The target was photosystem II extrinsic protein V from Limnospira maxima.

Target sequence: LTEELRTFPINAQGDTAVLSLKEIKKGQQVFNAACAQCHALGVTRTNPDVNLSPEALALATPPRDNIAALVDYIKNPTTYDGFVEISELHPSLKSSDIFPKMRNISEDDLYNVAGYILLQPKVRGEQWG

Starting antibody Fv, with heavy (HC) and light (LC) chains each numbered sequentially: VH: QVQLQESGPGLVKPSETLSLTCTVSGFSISNFYYHWVRQAPGKGLEWLGVISSSGNAYYNTPFTSRLTISVDTSKNQFSLKLSSVTAADTAVYYCARSDYIQDYHWGQGTLVTVSS VL: EIVLTQSPDFQSVTPKEKVTITCRASQSVYSALHWYQQKPDQSPKLLIKHASTLLSGIPSRFSGSGSGTDFTLTINSLEAEDAATYYCQQFFSSPRTFGQGTKLEIK

Folding the sequences together gives this model.
Amino acid sequence: LTEELRTFPINAQGDTAVLSLKEIKKGQQVFNAACAQCHALGVTRTNPDVNLSPEALALATPPRDNIAALVDYIKNPTTYDGFVEISELHPSLKSSDIFPKMRNISEDDLYNVAGYILLQPKVRGEQWG
Amino acid sequence: QVQLQESGPGLVKPSETLSLTCTVSGFSISNFYYHWVRQAPGKGLEWLGVISSSGNAYYNTPFTSRLTISVDTSKNQFSLKLSSVTAADTAVYYCARSDYIQDYHWGQGTLVTVSS
Amino acid sequence: EIVLTQSPDFQSVTPKEKVTITCRASQSVYSALHWYQQKPDQSPKLLIKHASTLLSGIPSRFSGSGSGTDFTLTINSLEAEDAATYYCQQFFSSPRTFGQGTKLEIK
């Protein structure tokens, strides 16, 4: 993995960050433990109309195609149109009583898993999402 | 060689609209992010908002109802309009450019005084 | 919104001494933090990007460290031209916010 491939948008304002190989590996571990039941290969098994492809993330409201927006989503999940909070239906830090796999997720874990998600289309292409 | 220059009226009456333009020279306005930041006399820096070259704007929360930032790529300009101003809006207004590598290039700043 | 609190607000220092300025974020900004220098009647000047990366042309006596919520700007062997106000800025989440500033004067 080159440094170019590990460079991701932080926000919608043009800022970027480079994640280390260690951060990417940790993001993979978090994704496999907490996300992959529904999101393996970037699909959404419980709602196939919405997935983790770059196009789907960009068209969400707000757009979720950057690290800060993905971190915010995992803290405060919403419907795709952004109108309804859905922490009772989607794993989040604030619904870990319902989703026990979220109980040990740290701030660094959120950052790392967001980077892992943004990496996948760069390495898997259309096989992701 | 890259230059940003703020322009507009230095005096604005209360309740009216403050209007400023930032003219960019030495490079194309495309593919960058353009910010407005202000500094009240003797005070710290306050970020107002940003616009992309494609017209997507993001505003600081207190300003969402009265601030508009726009871009005109044909004139290599972006602008600020702040409605319903009060004396609290008296400040030096800076325009700035940022890019993917976070290199902020700032204008010289222009003082706008809100007074009757 | 993420509040940045700098310390100290003001410091009078002797040339050639070490100066340390801190910035504490109300929540994690990871490494998405910049340091600016502003001299009187001038625009702010970016010194350090991404918490620790010194910009080209900035003297090596400046350094930055930290991640998450606690950040430090250090000036080793202060020079007279370093008299200025210093600001931290986070850009992790919108709105971008600045710290309140730290004014350094040379004694």
């Amino acid at each position: 993995l080159t440094e170019e491939l590990r460079t991701f948008p932080i926000n919608a304002q043009g800022d970027t960050a480079v994640l280390s190989l260690k951060e990417i590996k940790k993001g993979q571990q978090v994704f496999n433990a907490a996300c992959a039941q529904c999101h393996a290969l970037g699909v959404t098994r419980t709602n196939p109309d919405v997935n983790l492809s770059p196009e789907a993330l960009a068209l969400a409201t707000p757009p979720r195609d950057n690290i800060a927006a993905l971190v915010d989503y995992i803290k405060n999940p919403t419907t795709y149109d952004g109108f309804v909070e859905i922490s009772e239906l989607h794993p989040s830090l604030k619904s870990s009583d319902i989703f026990p796999k979220m109980r040990n997720i740290s701030e660094d874990d959120l950052y790392n898993v967001a980077g892992y998600i943004l990496l996948q289309p760069k390495v898997r292409g259309e096989q992701w999402g | 060689q890259v230059q940003l220059q703020e322009s507009g009226p230095g005096l604005v009456k209360p309740s009216e609209t403050l209007s400023l333009t930032c003219t960019v020279s030495g490079f194309s306005i495309s593919n960058f992010y353009y910010h407005w930041v202000r500094q009240a006399p003797g005070k710290g820096l306050e970020w107002l908002g940003v616009i992309s070259s494609s017209g997507n704007a993001y505003y600081n929360t207190p300003f969402t109802s009265r601030l508009t930032i726009s871009v005109d790529t044909s004139k290599n300009q972006f602008s600020l309009k702040l409605s319903s101003v009060t004396a609290a809006d008296t400040a030096v207004y800076y325009c700035a450019r940022s890019d993917y590598i976070q290199d902020y290039h700032w204008g010289q700043g222009t003082l706008v005084t809100v007074s009757s | 919104e993420i509040v940045l609190t700098q310390s100290p607000d003001f410091q009078s220092v002797t040339p050639k001494e070490k100066v340390t300025i801190t910035c504490r974020a109300s929540q994690s900004v990871y490494s998405a933090l910049h340091w600016y220098q502003q001299k009187p009647d001038q625009s702010p000047k970016l010194l350090i990007k991404h918490a620790s990366t010194l910009l080209s042309g900035i003297p090596s006596r400046f350094s930055g460290s930290g991640s998450g919520t606690d950040f430090t700007l250090t000036i080793n062997s202060l020079e007279a031209e370093d008299a200025a106000t210093y600001y931290c800025q986070q850009f992790f989440s919108s709105p971008r916010t600045f710290g309140q500033g730290t004014k350094l004067e040379i004694k």

Every structure and binding effect described here was predicted by computation, not measured.

The HC Asn56Lys + HC Ser98Gln + LC Arg96Lys mutant was compared with the starting design, and its predicted binding was better. HC Ser98 had made no lasting contact, whereas the longer glutamine hydrogen-bonded to target Asp15 and the Gly14 backbone. LC Lys96 kept arginine's salt bridge to target Asp15 but lost its hydrogen bond to Gln13, and HC 56 stayed unengaged. The glutamine plausibly helped, though it was not tested alone. This mutant became the baseline, the design on which further replacements were made.

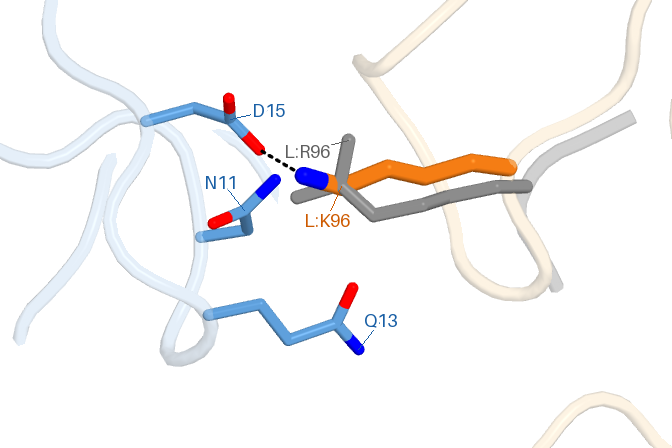
LC Arg96Lys, with the old side chain in gray, the new in orange, and target Asn11, Gln13 and Asp15 in blue. Throughout, dashed lines are the polar contacts of just the one model drawn; the description keeps to bonds found in a majority of the models.

Swapped into the baseline, HC Gln98Lys + LC Phe91Tyr + LC Phe92Trp + LC Lys96Asn severely impaired predicted binding. No reliable complex emerged, so the new contacts were unknown. HC Gln98 and LC Lys96 had both bonded to target Asp15, and larger rings may also have crowded target Ile10. The baseline stood.

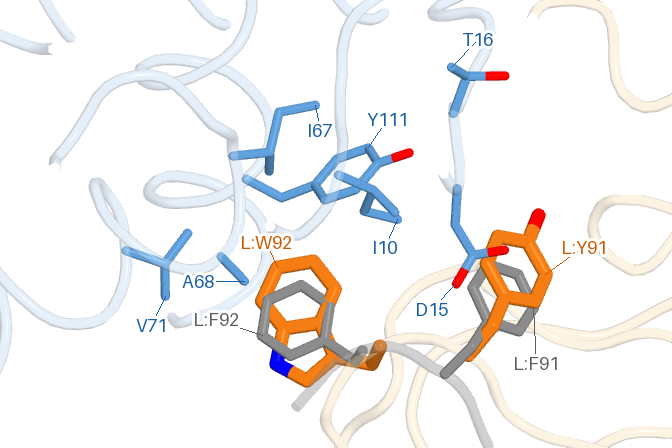
LC Phe92Trp + LC Phe91Tyr, with target Ile10, Asp15, Ile67, Ala68, Val71 and Tyr111.

With HC Tyr104Ile + LC Phe91Arg, modelled binding improved slightly. LC Arg91 gave up phenylalanine's packing on target Ile10 for a salt bridge to the acidic Asp15, keeping the backbone hydrogen bond to Asn11. HC 104 lost a marginal contact with target Asp15. LC Phe92 gained a backbone bond to target Asn11 but left Val71 and Tyr111, a trade that may have limited the benefit. Both replacements were kept.

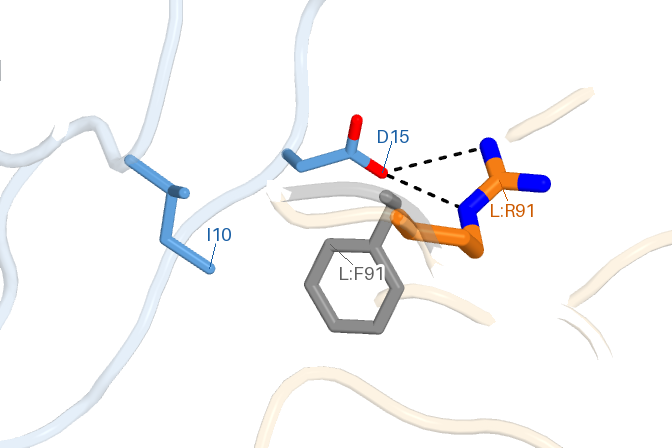
LC Phe91Arg, with target Ile10 and Asp15.

The LC Tyr30Arg + LC Ser31Ile + LC Arg91Lys mutant was expected to bind far less tightly than the baseline, and was dropped. It could not be placed on the target with confidence. LC Tyr30 had lain against target Glu107 and Tyr111 while hydrogen-bonding to the glutamate, and LC Ser31 had grazed Tyr111. Losing the ring may have mattered, as may disturbing the bridge from LC 91 to target Asp15.

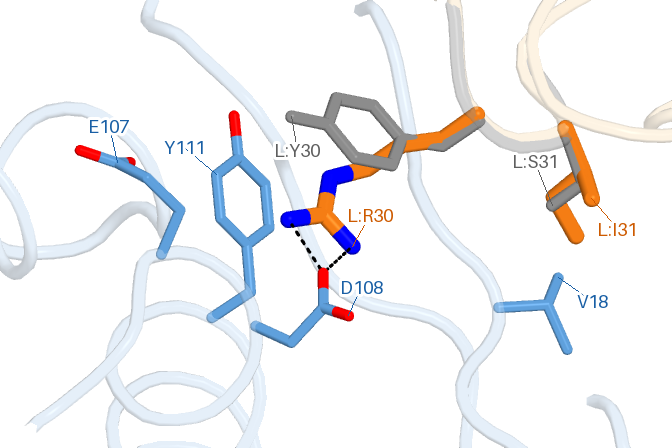
LC Tyr30Arg + LC Ser31Ile, with the old binder overlaid on the new pose, and target Val18, Glu107, Asp108 and Tyr111.

When the binder carried HC Gln98Arg + LC Tyr30Arg, its computed affinity fell steeply. Its binding mode was also uncertain. The old residues had hydrogen-bonded to target Asp15 and Glu107 respectively, so nearby acids were apparently not enough to make this pair of arginines fit. Neither was retained.

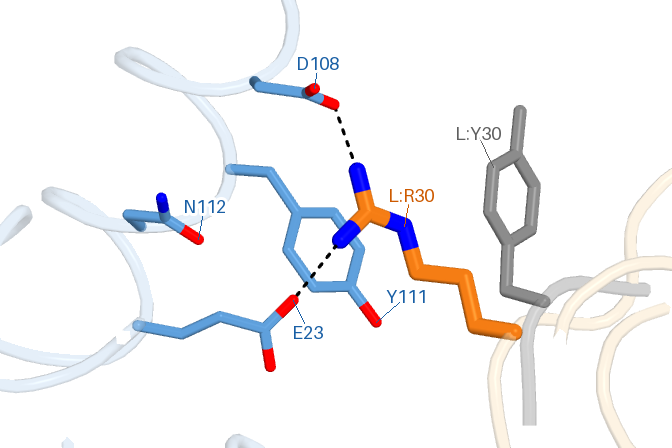
LC Tyr30Arg, with the old binder overlaid on the new pose, and target Glu23, Asp108, Tyr111 and Asn112.

LC Arg91Phe + LC Phe92Tyr: essentially no change in predicted binding. LC Phe91 lost the salt bridge to target Asp15 but recovered packing on Ile10, while LC Tyr92 reproduced phenylalanine's contacts with target Ile10, Ala68 and Asn11. This suggested that charge pairing and hydrophobic packing were comparable options at LC 91. The baseline was unchanged.

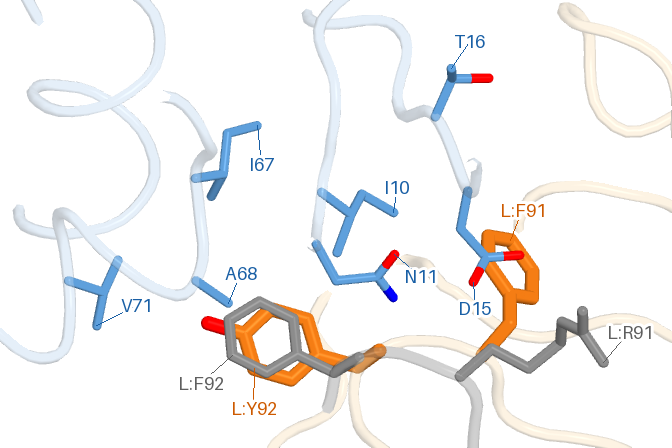
LC Phe92Tyr + LC Arg91Phe, with target Ile10, Asn11, Asp15 and Ala68 among the residues drawn.

The HC Tyr58Gln + HC Gln102Tyr + LC Phe92Met + LC Lys96Gly mutant was assessed against the baseline, and its predicted binding was far worse. No dependable pose was found. On the target, HC Tyr58 had held Ala12 and Gln13, HC Gln102 had spanned Gly14 to Thr16, LC Phe92 had covered Ile10 and Ala68, and LC Lys96 had bonded to Gln13 and Asp15. With so much disturbed, no single replacement could be blamed, and all were discarded.

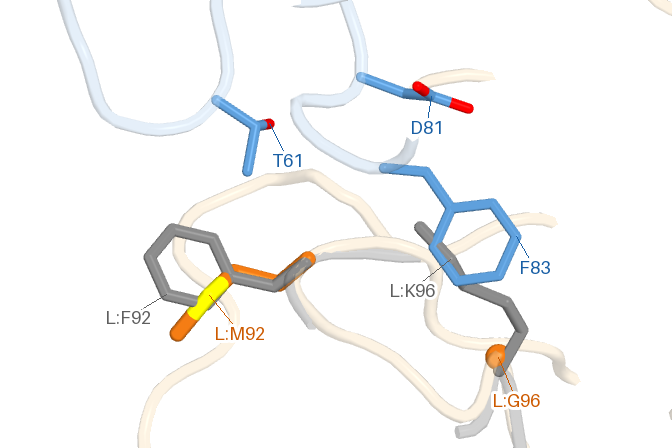
LC Phe92Met + LC Lys96Gly, with the old binder overlaid on the new pose, and target Thr61, Asp81 and Phe83.

Introduced into the baseline, HC Asp103Asn + LC Ser31Lys + LC Ala32Ile + LC Leu55Ala boosted modelled binding. LC Ala32 had scarcely reached target Ile10, whereas the larger isoleucine packed against it, a natural hydrophobic pairing. The other new side chains made no persistent contact, although the added lysine and removed aspartate may have suited the target's acidic residues from a distance. The contributions could not be separated, and all four were carried forward.

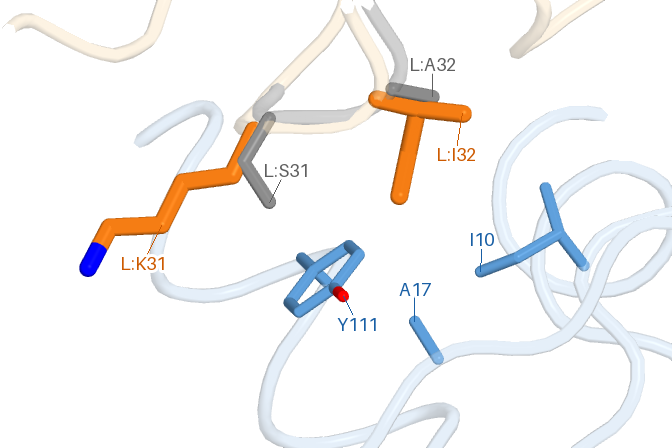
LC Ala32Ile + LC Ser31Lys, with target Ile10, Ala17 and Tyr111.

As for HC Tyr34Leu + HC Ile101Tyr, predicted binding improved a little. HC 34 had no stable target contact before or after, and HC 101 gained only a glancing one with target Glu4. The effect may have been indirect, since neighbouring HC Tyr100 now rested on target Thr7 and Thr16 and bonded to the latter through its own backbone. This mutant became the baseline.

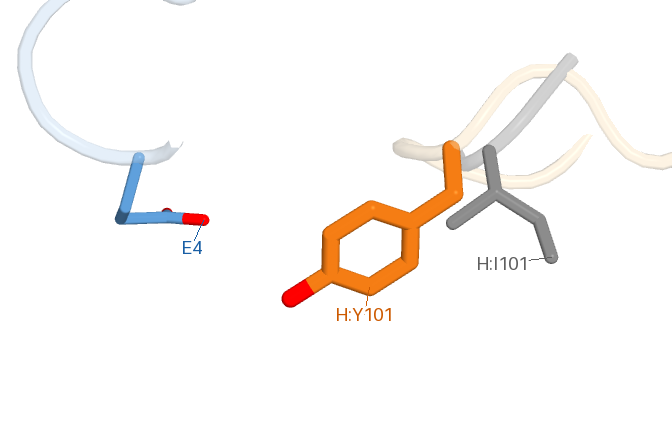
HC Ile101Tyr, with target Glu4.

The HC Tyr101Lys + LC Lys31Ser + LC Arg91Phe + LC Lys96Arg mutant was predicted to bind much less tightly than the baseline. By now LC Lys31 had formed a salt bridge to target Glu23 and a hydrogen bond to the Val18 backbone, and serine made neither. LC Phe91 lost its position's bridge to target Asp15, though LC Arg96 kept one. HC Lys101 found no partner, and HC Tyr100 stopped packing on target Thr7 and Thr16. These losses probably added up, and the mutant was set aside.

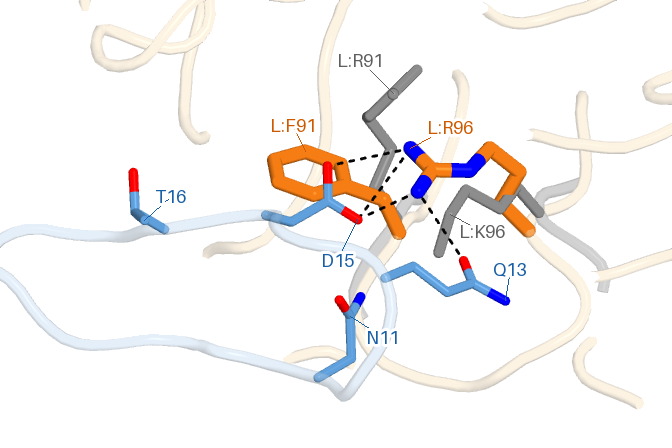
LC Lys96Arg + LC Arg91Phe, with target Asn11, Gln13, Asp15 and Thr16.

With the binder carrying HC Tyr33Gly + HC Gln98Tyr + LC Phe92Leu, expected affinity dropped sharply. Glycine removed the HC 33 ring that had covered target Gln13 and Gly14, and HC Tyr98 did not replace glutamine's contacts with Gly14 and Asp15. LC Leu92 kept the backbone bond to target Asn11 but no longer packed on Ile10 or Ala68. Any of these losses could have contributed, and the baseline remained.

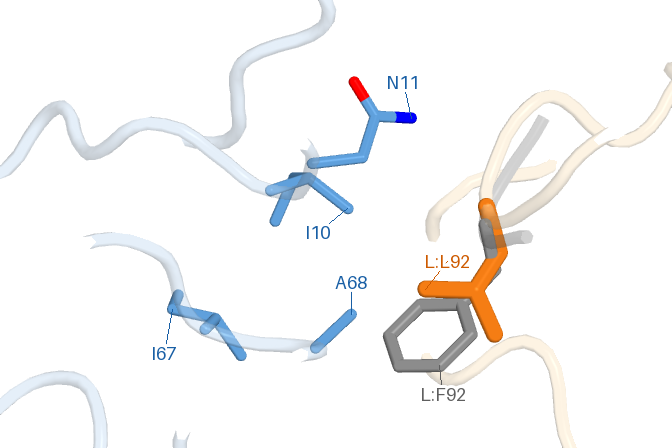
LC Phe92Leu, with target Ile10, Asn11, Ile67 and Ala68.

HC Tyr100Gly + LC Ile32Ala: a worse predicted binder. HC Gly100 lost tyrosine's hold on target Thr7 and Thr16, including the backbone hydrogen bond, perhaps because glycine loosened the loop. LC Ala32 only brushed target Ile10. Both smaller residues thus gave up packing, and neither was adopted.

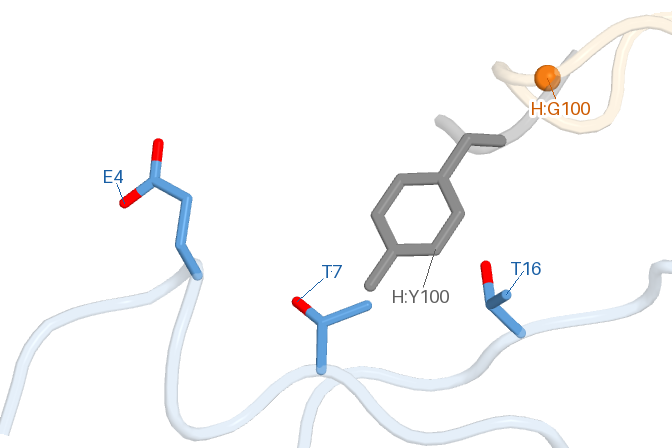
HC Tyr100Gly, with target Glu4, Thr7 and Thr16.

The HC Tyr100Thr + LC His50Ser mutant was weighed against the baseline, and its computed binding was worse. HC Thr100 lost target Thr7 and only skimmed Thr16. LC Ser50 lost histidine's hydrogen bond to the target Thr16 backbone and its packing on Ala17. Both side chains seemed too short to hold these strands, and the baseline was retained.

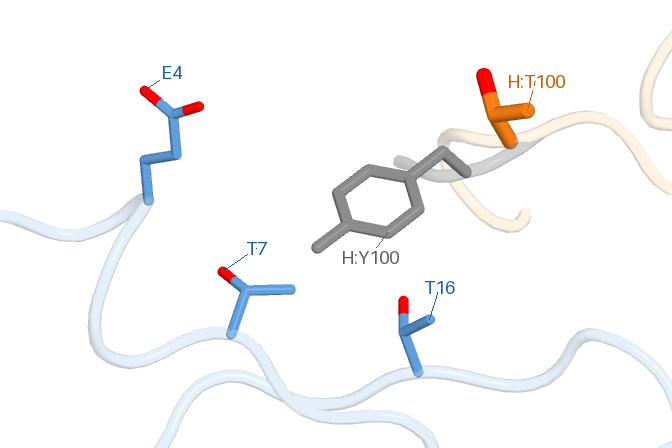
HC Tyr100Thr, with target Glu4, Thr7 and Thr16.

Placed in the baseline, LC Lys31Ser + LC Lys96Arg probably impaired predicted binding. LC Arg96 preserved lysine's contacts with target Gln13 and Asp15 and added a bond to the Gln13 backbone, but LC Ser31 again lost target Val18 and Glu23. That made LC 31 the likelier cause, although HC Val50, HC Tyr58 and LC Ser28 also lost packing. Both lysines stayed.

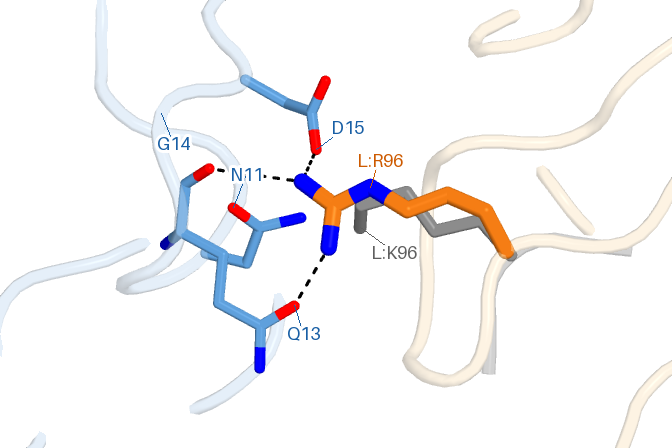
LC Lys96Arg, with target Asn11, Gln13, Gly14 and Asp15.

The best design overall was the baseline reached with HC Tyr34Leu + HC Ile101Tyr, predicted to bind far better than the start. Its HC carried Tyr34Leu + Asn56Lys + Ser98Gln + Ile101Tyr + Asp103Asn + Tyr104Ile, and its LC carried Ser31Lys + Ala32Ile + Leu55Ala + Phe91Arg + Arg96Lys.

Final sequences: VH: QVQLQESGPGLVKPSETLSLTCTVSGFSISNFYLHWVRQAPGKGLEWLGVISSSGKAYYNTPFTSRLTISVDTSKNQFSLKLSSVTAADTAVYYCARQDYYQNIHWGQGTLVTVSS VL: EIVLTQSPDFQSVTPKEKVTITCRASQSVYKILHWYQQKPDQSPKLLIKHASTLASGIPSRFSGSGSGTDFTLTINSLEAEDAATYYCQQRFSSPKTFGQGTKLEIK

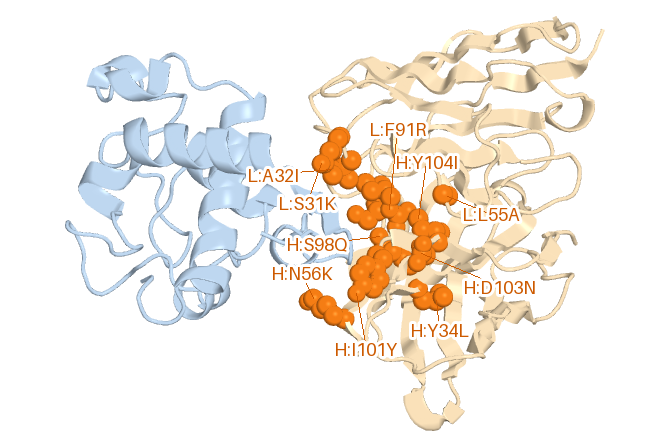
The final complex, with the target in pale blue, the binder in pale orange and side chains that differ from the start as orange spheres.

The predictions favored a binder that surrounded the target loop from Ile10 to Asp15, although replacements always came in groups, so each preference was an inference. Target Asp15 suited hydrogen-bond donors and positive charge: glutamine at HC 98, lysine at LC 96 and arginine at LC 91, where phenylalanine also seemed workable. Target Ile10 suited hydrophobic bulk, namely isoleucine at LC 32 and phenylalanine or tyrosine at LC 92. Tyrosines at HC 33 and HC 58, with glutamine at HC 102, covered target Ala12 to Thr16.

Around that core, the favored designs held the target's strands with HC Tyr100 and LC His50, reached Glu23 with LC Lys31, and set LC Tyr30 against Glu107 and Tyr111. The predictions disfavored mutants that shrank the contacting rings, put lysine, arginine or tyrosine at HC 98, put arginine at LC 30, or removed the positive charge at LC 96 and probably at LC 31.